# Fitting a minibinder to an Arthrobacter HPt domain

How does a small protein cover exposed leucine, phenylalanine and methionine side chains when acids, arginines and serines lie among them? Nonpolar groups gain from being buried, while polar groups that lose their water need new partners. This is the problem posed by a largely helical site on an HPt domain-containing protein from Arthrobacter.

Target sequence: MTVTMLPLVCTATLHSLEESLDGEQALCRSFVCRYVDMWPQRFNRICDAVTTGQKDDAMDAALSLRSSSMMVGAARLGELATDLIRSLEGGCPGAAAKTLPALQLCGNQTAYHLKTSYVNAA

Starting binder, 93 residues: MVDFEEVEKIYAKYRPVLEKLWKNAGGDPDDILTLLGLILFKYFNNKENTKEFAKELVKLMGEVFGDEEAAERLLERIDDDDFEDFLDELEKR

Predicted starting complex, target first:
Amino acid sequence: MTVTMLPLVCTATLHSLEESLDGEQALCRSFVCRYVDMWPQRFNRICDAVTTGQKDDAMDAALSLRSSSMMVGAARLGELATDLIRSLEGGCPGAAAKTLPALQLCGNQTAYHLKTSYVNAA
Amino acid sequence: MVDFEEVEKIYAKYRPVLEKLWKNAGGDPDDILTLLGLILFKYFNNKENTKEFAKELVKLMGEVFGDEEAAERLLERIDDDDFEDFLDELEKR
């Protein structure tokens, strides 16, 4: 399965998160809203660490993104974060940096989709 | 003074999601603190009580999961400006 075949957001995961929050949709929307609001800073942290060769900081930021993406159902962004992690582990200079434009585009699309389709849809 | 029985009741109610966040990301402070802030502010509608109970919940989770080092890192983050700003936003809503 390629990243382009994954949805931006897996709604089943969002519903699973709601259930784990005792069915409290407003609480879940607030949690997802903060995920959306944090995206620009998460991308900047990743971008800065990758472009300055700070591998450990880049790994921490990528793992954080992957974990948060899995929680809210951001399947495509989560898979791109996994690809970034693999590039960082492989020690291929430039491979990680080459993923940044696609990561930024996907994250921007994901944040917009979550904001319009889930956070504001109530 | 924080009522520990109430801390345990809140933990029990949200344990599955709190355990998932604690275990999957090595206790990713951003997600854990976001969830604690949202849950506790819903219960108390008060920034000071939210912070006090968040600290007690973090201590409880550190004991339950046997990871007091992660608990100490989270305790330091509760007093950070970022968390204070987040709680200020919740009070304005």

Every structure and binding outcome here is computed, not measured. Each variant is made from the incumbent, the best design so far, and compared with it.

## 1. Position 30

Entry for D to V at position 30. Predicted verdict: equivalent binder, so the incumbent stays. Both side chains rest against target M38 from the binder's second helix, which suggests that this contact does not need a charge.

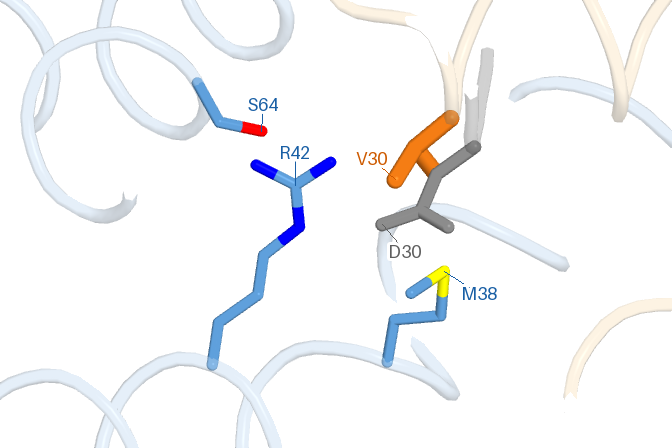
D30V near target M38, R42 and S64, with the old side chain gray, the new one orange and target residues blue. These views use one predicted model apiece and draw its polar contacts as dashes; the text goes by what most predictions agree on, which may be fewer bonds.

## 2. Positions 27, 42 and 65

Replacing G with H at position 27, K with Q at 42 and F with M at 65 likely makes the binder tighter, and all three carry forward. H27 gives a binder loop a side chain that reaches target L63. Q42 holds target E24 through a hydrogen bond in place of a salt bridge, while position 65 stays off the interface. Binder L21 also gains contact with target F31. Added burial may help, but no single replacement can take the credit.

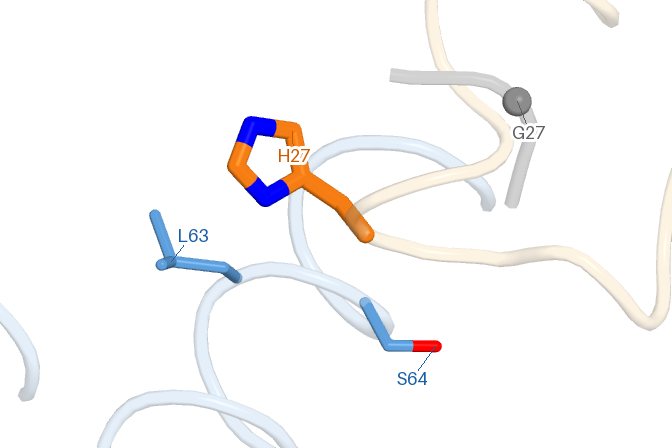
G27H near target L63 and S64, with the old binder laid onto the new pose.

## 3. Positions 14 and 42

The variant with Y to R at position 14 and Q to Y at 42 is predicted to be a far weaker binder and is dropped. Binder Y14, in the first helix, covers target L21 and L27 and hydrogen-bonds to E24. Arginine gives this up for salt bridges to target D22 and E24. Binder Y42 leaves target E24 for L27 and S30. The new charge pairs apparently cannot offset the losses.

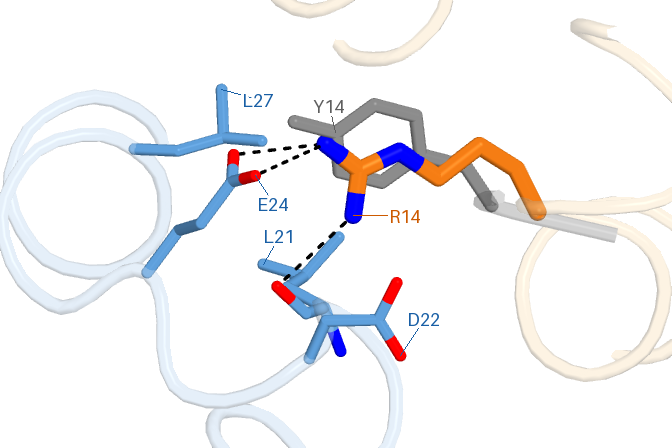
Y14R near target L21, D22, E24 and L27.

## 4. Position 80

With D to E at position 80, the modelled interface binds worse, and the incumbent stays. Neither acid at this binder loop position keeps in touch with the target, so the contacts do not explain the result.

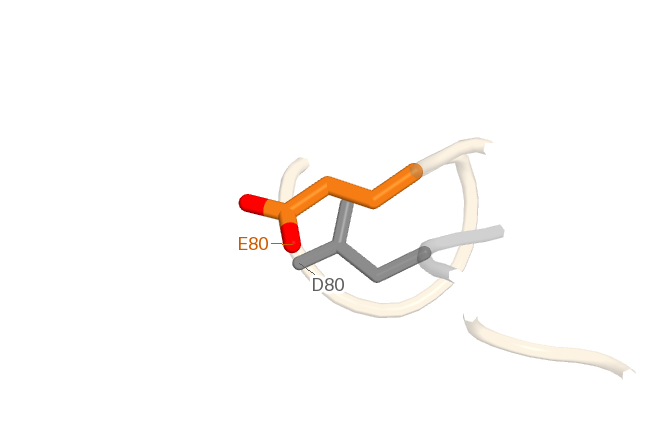
D80E, with no target residue close enough to draw.

## 5. Positions 14, 27 and 86

Changing Y to H at position 14, H to R at 27 and F to Q at 86 is predicted to leave a far poorer binder, which is discarded. The smaller H14 reaches only target L21. Binder R27 leaves target L63 to pair with D60, and binder Q86 only grazes target R34, where phenylalanine lay against it. Each replacement gives up some packing, so the cause cannot be narrowed to one.

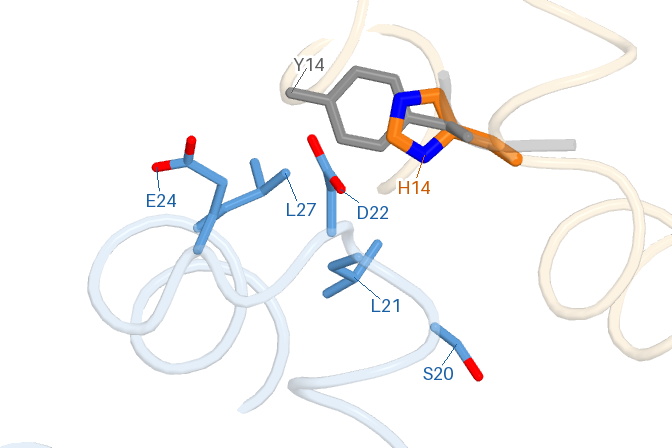
Y14H near target S20, L21, D22, E24 and L27.

## 6. Positions 13 and 39

Entry for K to M at position 13 with I to T at 39. Predicted verdict: greatly impaired binder, not kept. Neutral methionine loses the salt bridges that binder K13 makes with target D22 and E24. Binder T39 still meets target L27, but offers it less nonpolar surface. Either change could be costly.

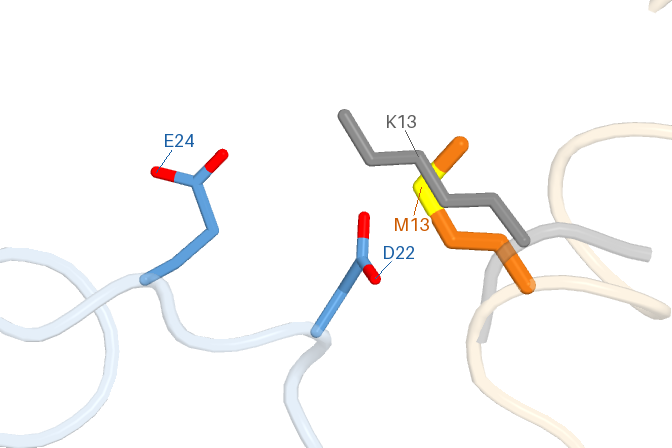
K13M near target D22 and E24.

## 7. Position 34

T to M at position 34 likely makes the binder much looser, so threonine stays. Methionine still touches target F31 and R34 but has no hydroxyl to hydrogen-bond with the arginine. Binder L21 and D31 also lose contact with target F31, and binder L38 with target L27. The longer side chain may be prising neighboring surfaces apart.

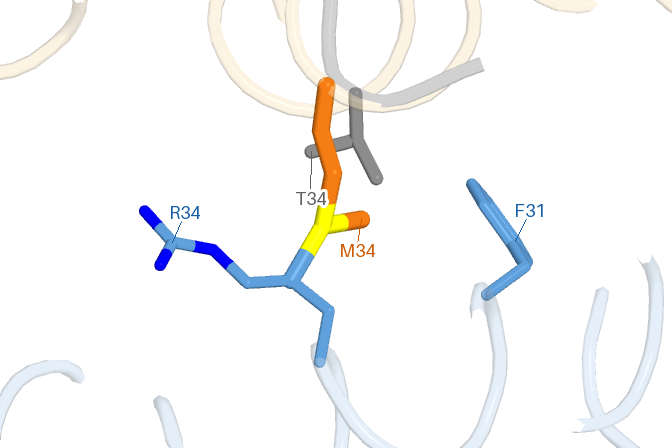
T34M near target F31 and R34.

## 8. Position 14

As a variant of the incumbent, Y to L at position 14 is a far weaker binder in prediction and is set aside. Leucine keeps none of the tyrosine's contacts with target L21, E24 and L27. This lone replacement shows that nonpolar character is not enough. The site probably needs the ring's reach and breadth, perhaps helped by its hydroxyl.

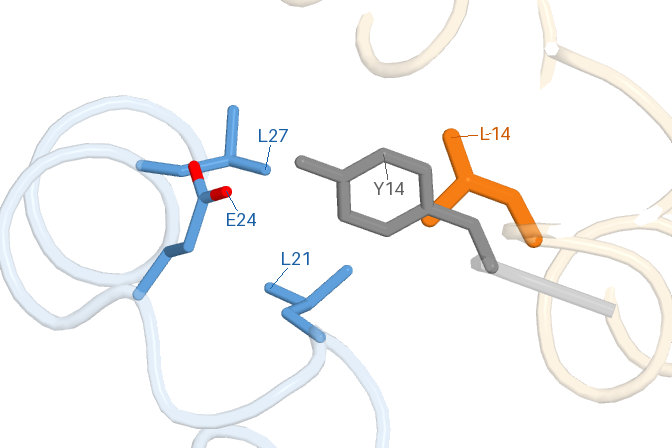
Y14L near target L21, E24 and L27.

## 9. Positions 13, 30 and 38

With K to R at position 13, D to N at 30 and L to R at 38, the computed interface binds far worse, and nothing carries forward. Binder R13 preserves the salt bridges to target D22 and E24, while binder N30 leaves target M38. Binder R38 loses the leucine's contact with target F31, and binder T34 and F86 lose contacts too. A charge placed against the hydrophobic patch is a plausible cause, though it is not tested alone.

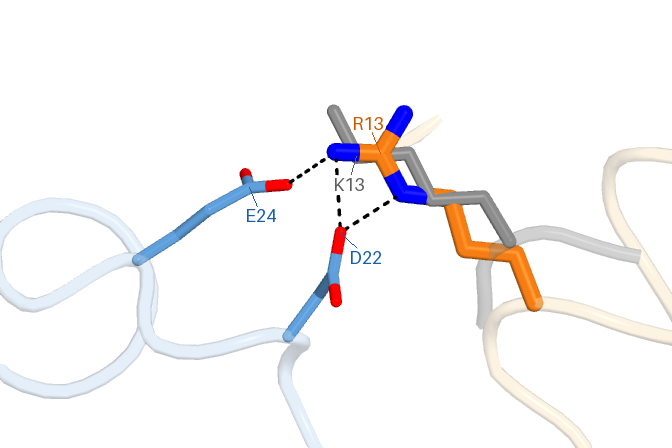
K13R near target D22 and E24.

## 10. Position 31

D to S at position 31 is predicted to leave a better binder, the new incumbent. The aspartate lies against target F31, pairs with R42 and hydrogen-bonds to S68, whereas serine only brushes all three. The gain is thus not explained by added contacts. Stripping water from a carboxylate beside an aromatic ring may cost more than its bonds repay, especially as binder D28 already pairs with target R42.

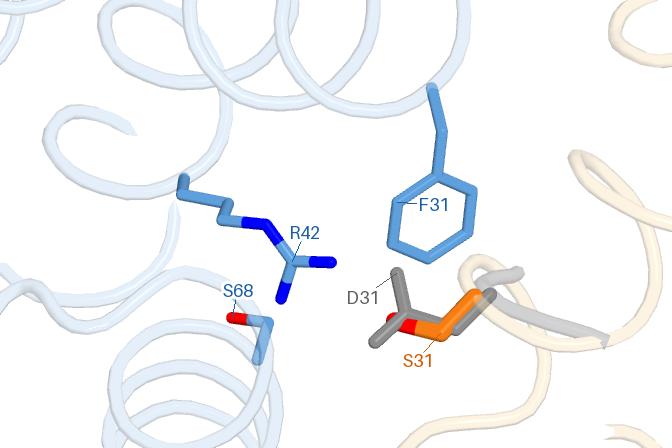
D31S near target F31, R42 and S68.

## 11. Position 39

Entry for I to F at position 39. Predicted verdict: greatly impaired binder, so isoleucine stays. Both residues meet target L27. With the ring present, however, binder Y14 loses that leucine and binder K13 loses its salt bridge to target E24. The extra bulk may crowd this end of the interface.

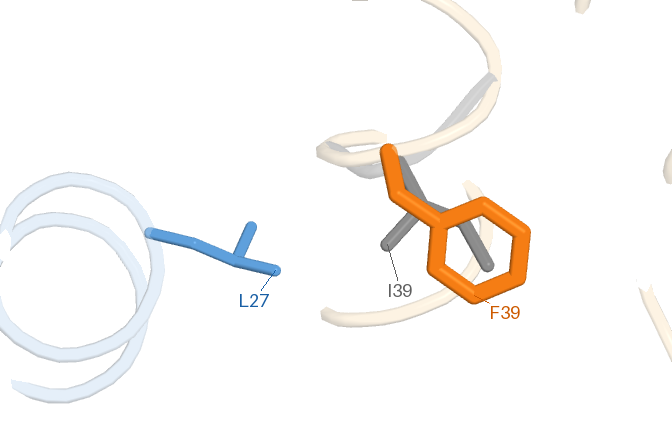
I39F near target L27.

## 12. Positions 24 and 28

N to Q at position 24 with D to S at 28 likely makes the binder looser, and the pair is dropped. Binder Q24 still touches target S67 but loses the asparagine's hydrogen bond. Binder S28 gives up the salt bridge to target R42, and binder H27 loses a backbone hydrogen bond with target S64. The polar network around the loop seems to suffer from this combination.

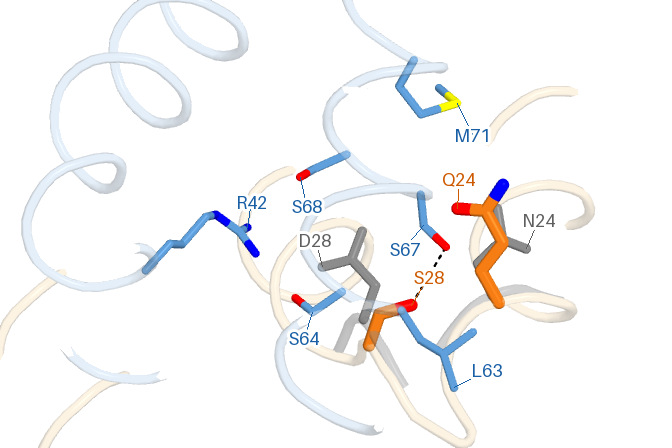
D28S and N24Q near target R42, S64, S67 and S68.

## 13. Positions 31 and 34

The variant with S to L at position 31 and T to D at 34 is expected to be a weaker binder and is not kept. Binder L31 settles against target F31 and S68. Binder D34 forms a salt bridge with target R34 but abandons F31. Elsewhere, contacts with target L27, M38 and the backbone bond at S64 are lost from binder L38, D30 and H27, so local gains may come at the expense of overall fit.

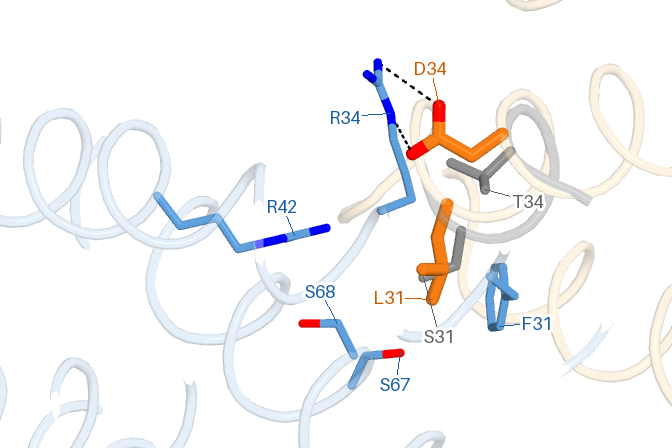
S31L and T34D near target F31, R34, R42 and S68.

## 14. Positions 30, 35 and 82

With D to N at position 30, L to Y at 35 and D to Q at 82, the modelled interface binds worse, and the incumbent holds. Binder N30 loses target M38, and binder Q82 loses a faint contact with target R34. Binder Y35 keeps target F31 but trades L21 for R34 and M71. Binder T34 and L38 also lose packing, possibly displaced by the larger ring.

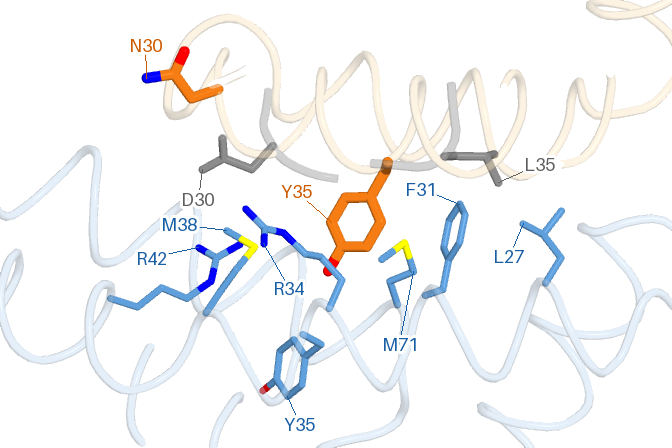
L35Y and D30N near target F31, R34, M38 and M71.

## 15. Positions 35 and 42

L to I at position 35 with Q to H at 42 is predicted to leave binding about unchanged, so the incumbent stays. Similar in size to leucine, binder I35 preserves the contacts with target L21 and F31. Binder H42 turns from target E24 to L27. Binder K13 and Y14 lose their polar bonds to target E24, while binder T34 gains one to target R34. The bonds to that glutamate therefore appear negotiable.

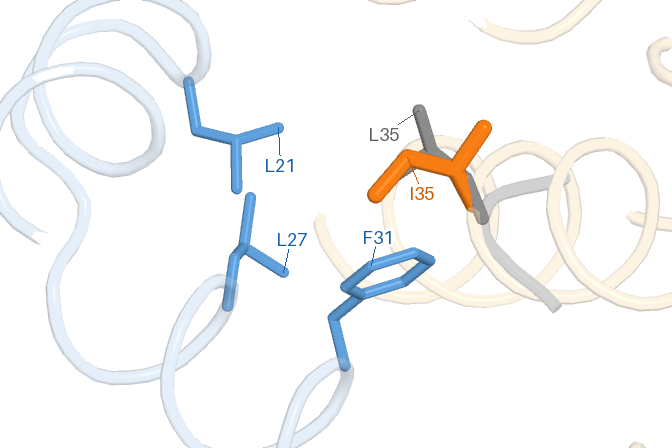
L35I near target L21, L27 and F31.

## 16. Positions 26, 31 and 52

Entry for G to S at position 26, S to D at 31 and E to D at 52. Predicted verdict: greatly impaired binder, not kept. Binder D31 regains its bonds to target R42 and S68, binder S26 loses glycine's slight contact with target D60, and position 52 stays off the interface. The result agrees with the earlier preference for serine at 31, though losing a flexible loop glycine may also matter.

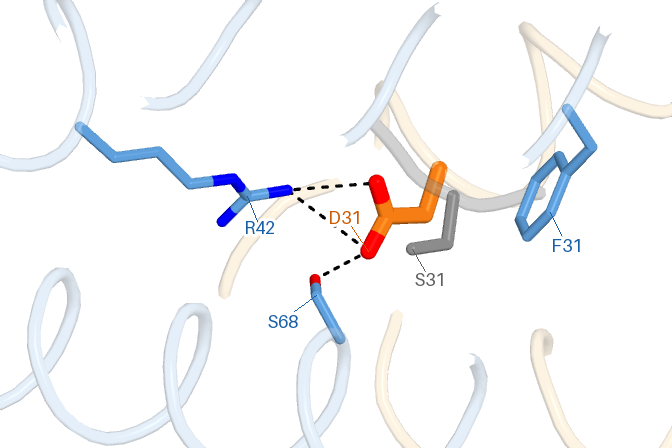
S31D near target F31, R42 and S68.

## 17. Position 28

D to N at position 28 likely makes the binder neither tighter nor looser, and aspartate stays. The amide replaces the salt bridge to target R42 with hydrogen bonds to R42 and S67, while binder N24 loses its bond to that serine. A neutral polar partner seems sufficient for the arginine.

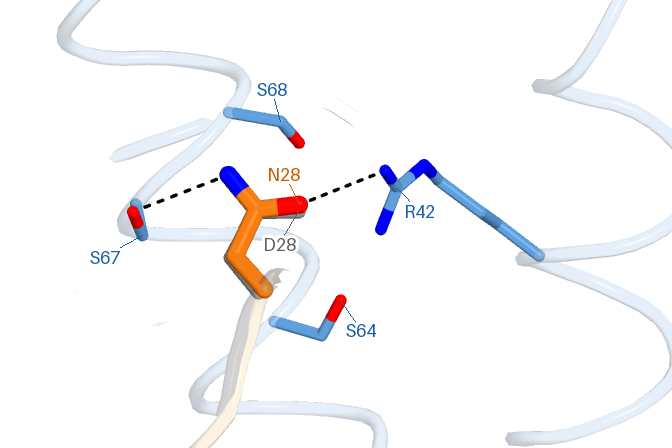
D28N near target R42, S64, S67 and S68.

## 18. Positions 17 and 32

The variant with V to A at position 17 and I to L at 32 is predicted to be a stronger binder and becomes the incumbent. Binder V17 only skims the target, but the smaller alanine sits against target S20 and L21, and binder P16 now reaches S20 too. The first helix may be settling closer. Position 32 touches the target with neither residue, yet could contribute through the binder's fold.

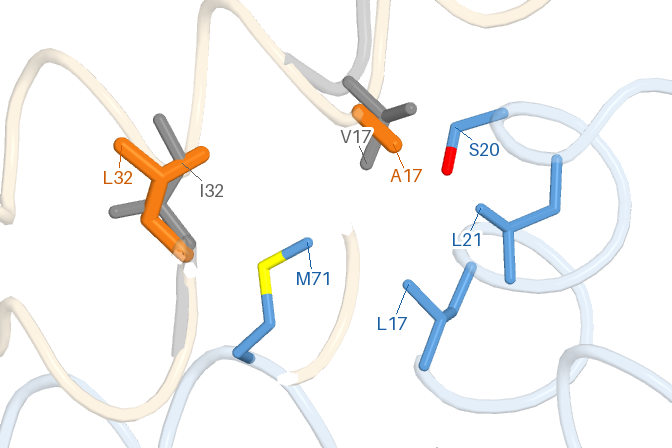
V17A and I32L near target L17, S20, L21 and M71.

## 19. Positions 14, 24 and 27

With Y to K at position 14, N to D at 24 and H to M at 27, the computed interface binds far worse, and the variant is dropped. Binder K14 pairs with target D22 but abandons L21, E24 and L27. Binder D24 moves from target S67 to M71, while binder M27 keeps the histidine's contacts. The pose shifts, bringing binder R77 near the like-charged target R45. Losing the tyrosine is the likeliest cause, given its earlier replacements.

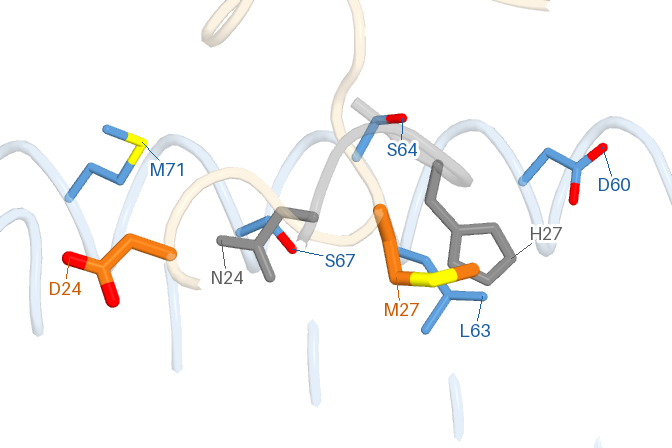
H27M and N24D near target L63, S64, S67 and M71.

## The final design

Variant 18 is the best overall, with a confidently modelled interface and far better predicted binding than the start. It carries V to A at position 17, G to H at 27, D to S at 31, I to L at 32, K to Q at 42 and F to M at 65.

Final sequence: MVDFEEVEKIYAKYRPALEKLWKNAGHDPDSLLTLLGLILFQYFNNKENTKEFAKELVKLMGEVMGDEEAAERLLERIDDDDFEDFLDELEKR

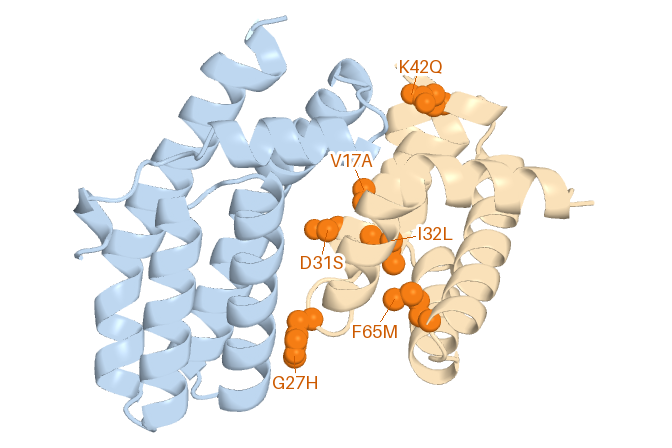
The final complex, with the target pale blue, the binder pale orange and side chains that differ from the start as orange spheres.

## What this target wants

The predictions favor close nonpolar cover over target L21, L27 and F31. Binder Y14 is the clearest requirement, since every variant lacking it fares far worse. Medium-sized aliphatic residues at binder positions 21, 35, 38 and 39 complete the patch, with compact threonine at 34 between target F31 and R34. Small residues suit position 31 and probably 17.

Around this core, the favored design places binder K13 by target D22 and E24, Q42 by target E24, H27 against target L63 and F86 against target R34. Binder position 28 takes aspartate or asparagine toward target R42, and position 30 accepts aspartate or valine.

The predictions argue against extra bulk at binder positions 34 and 39, an acid at 31, and trading hydrophobic cover for salt bridges.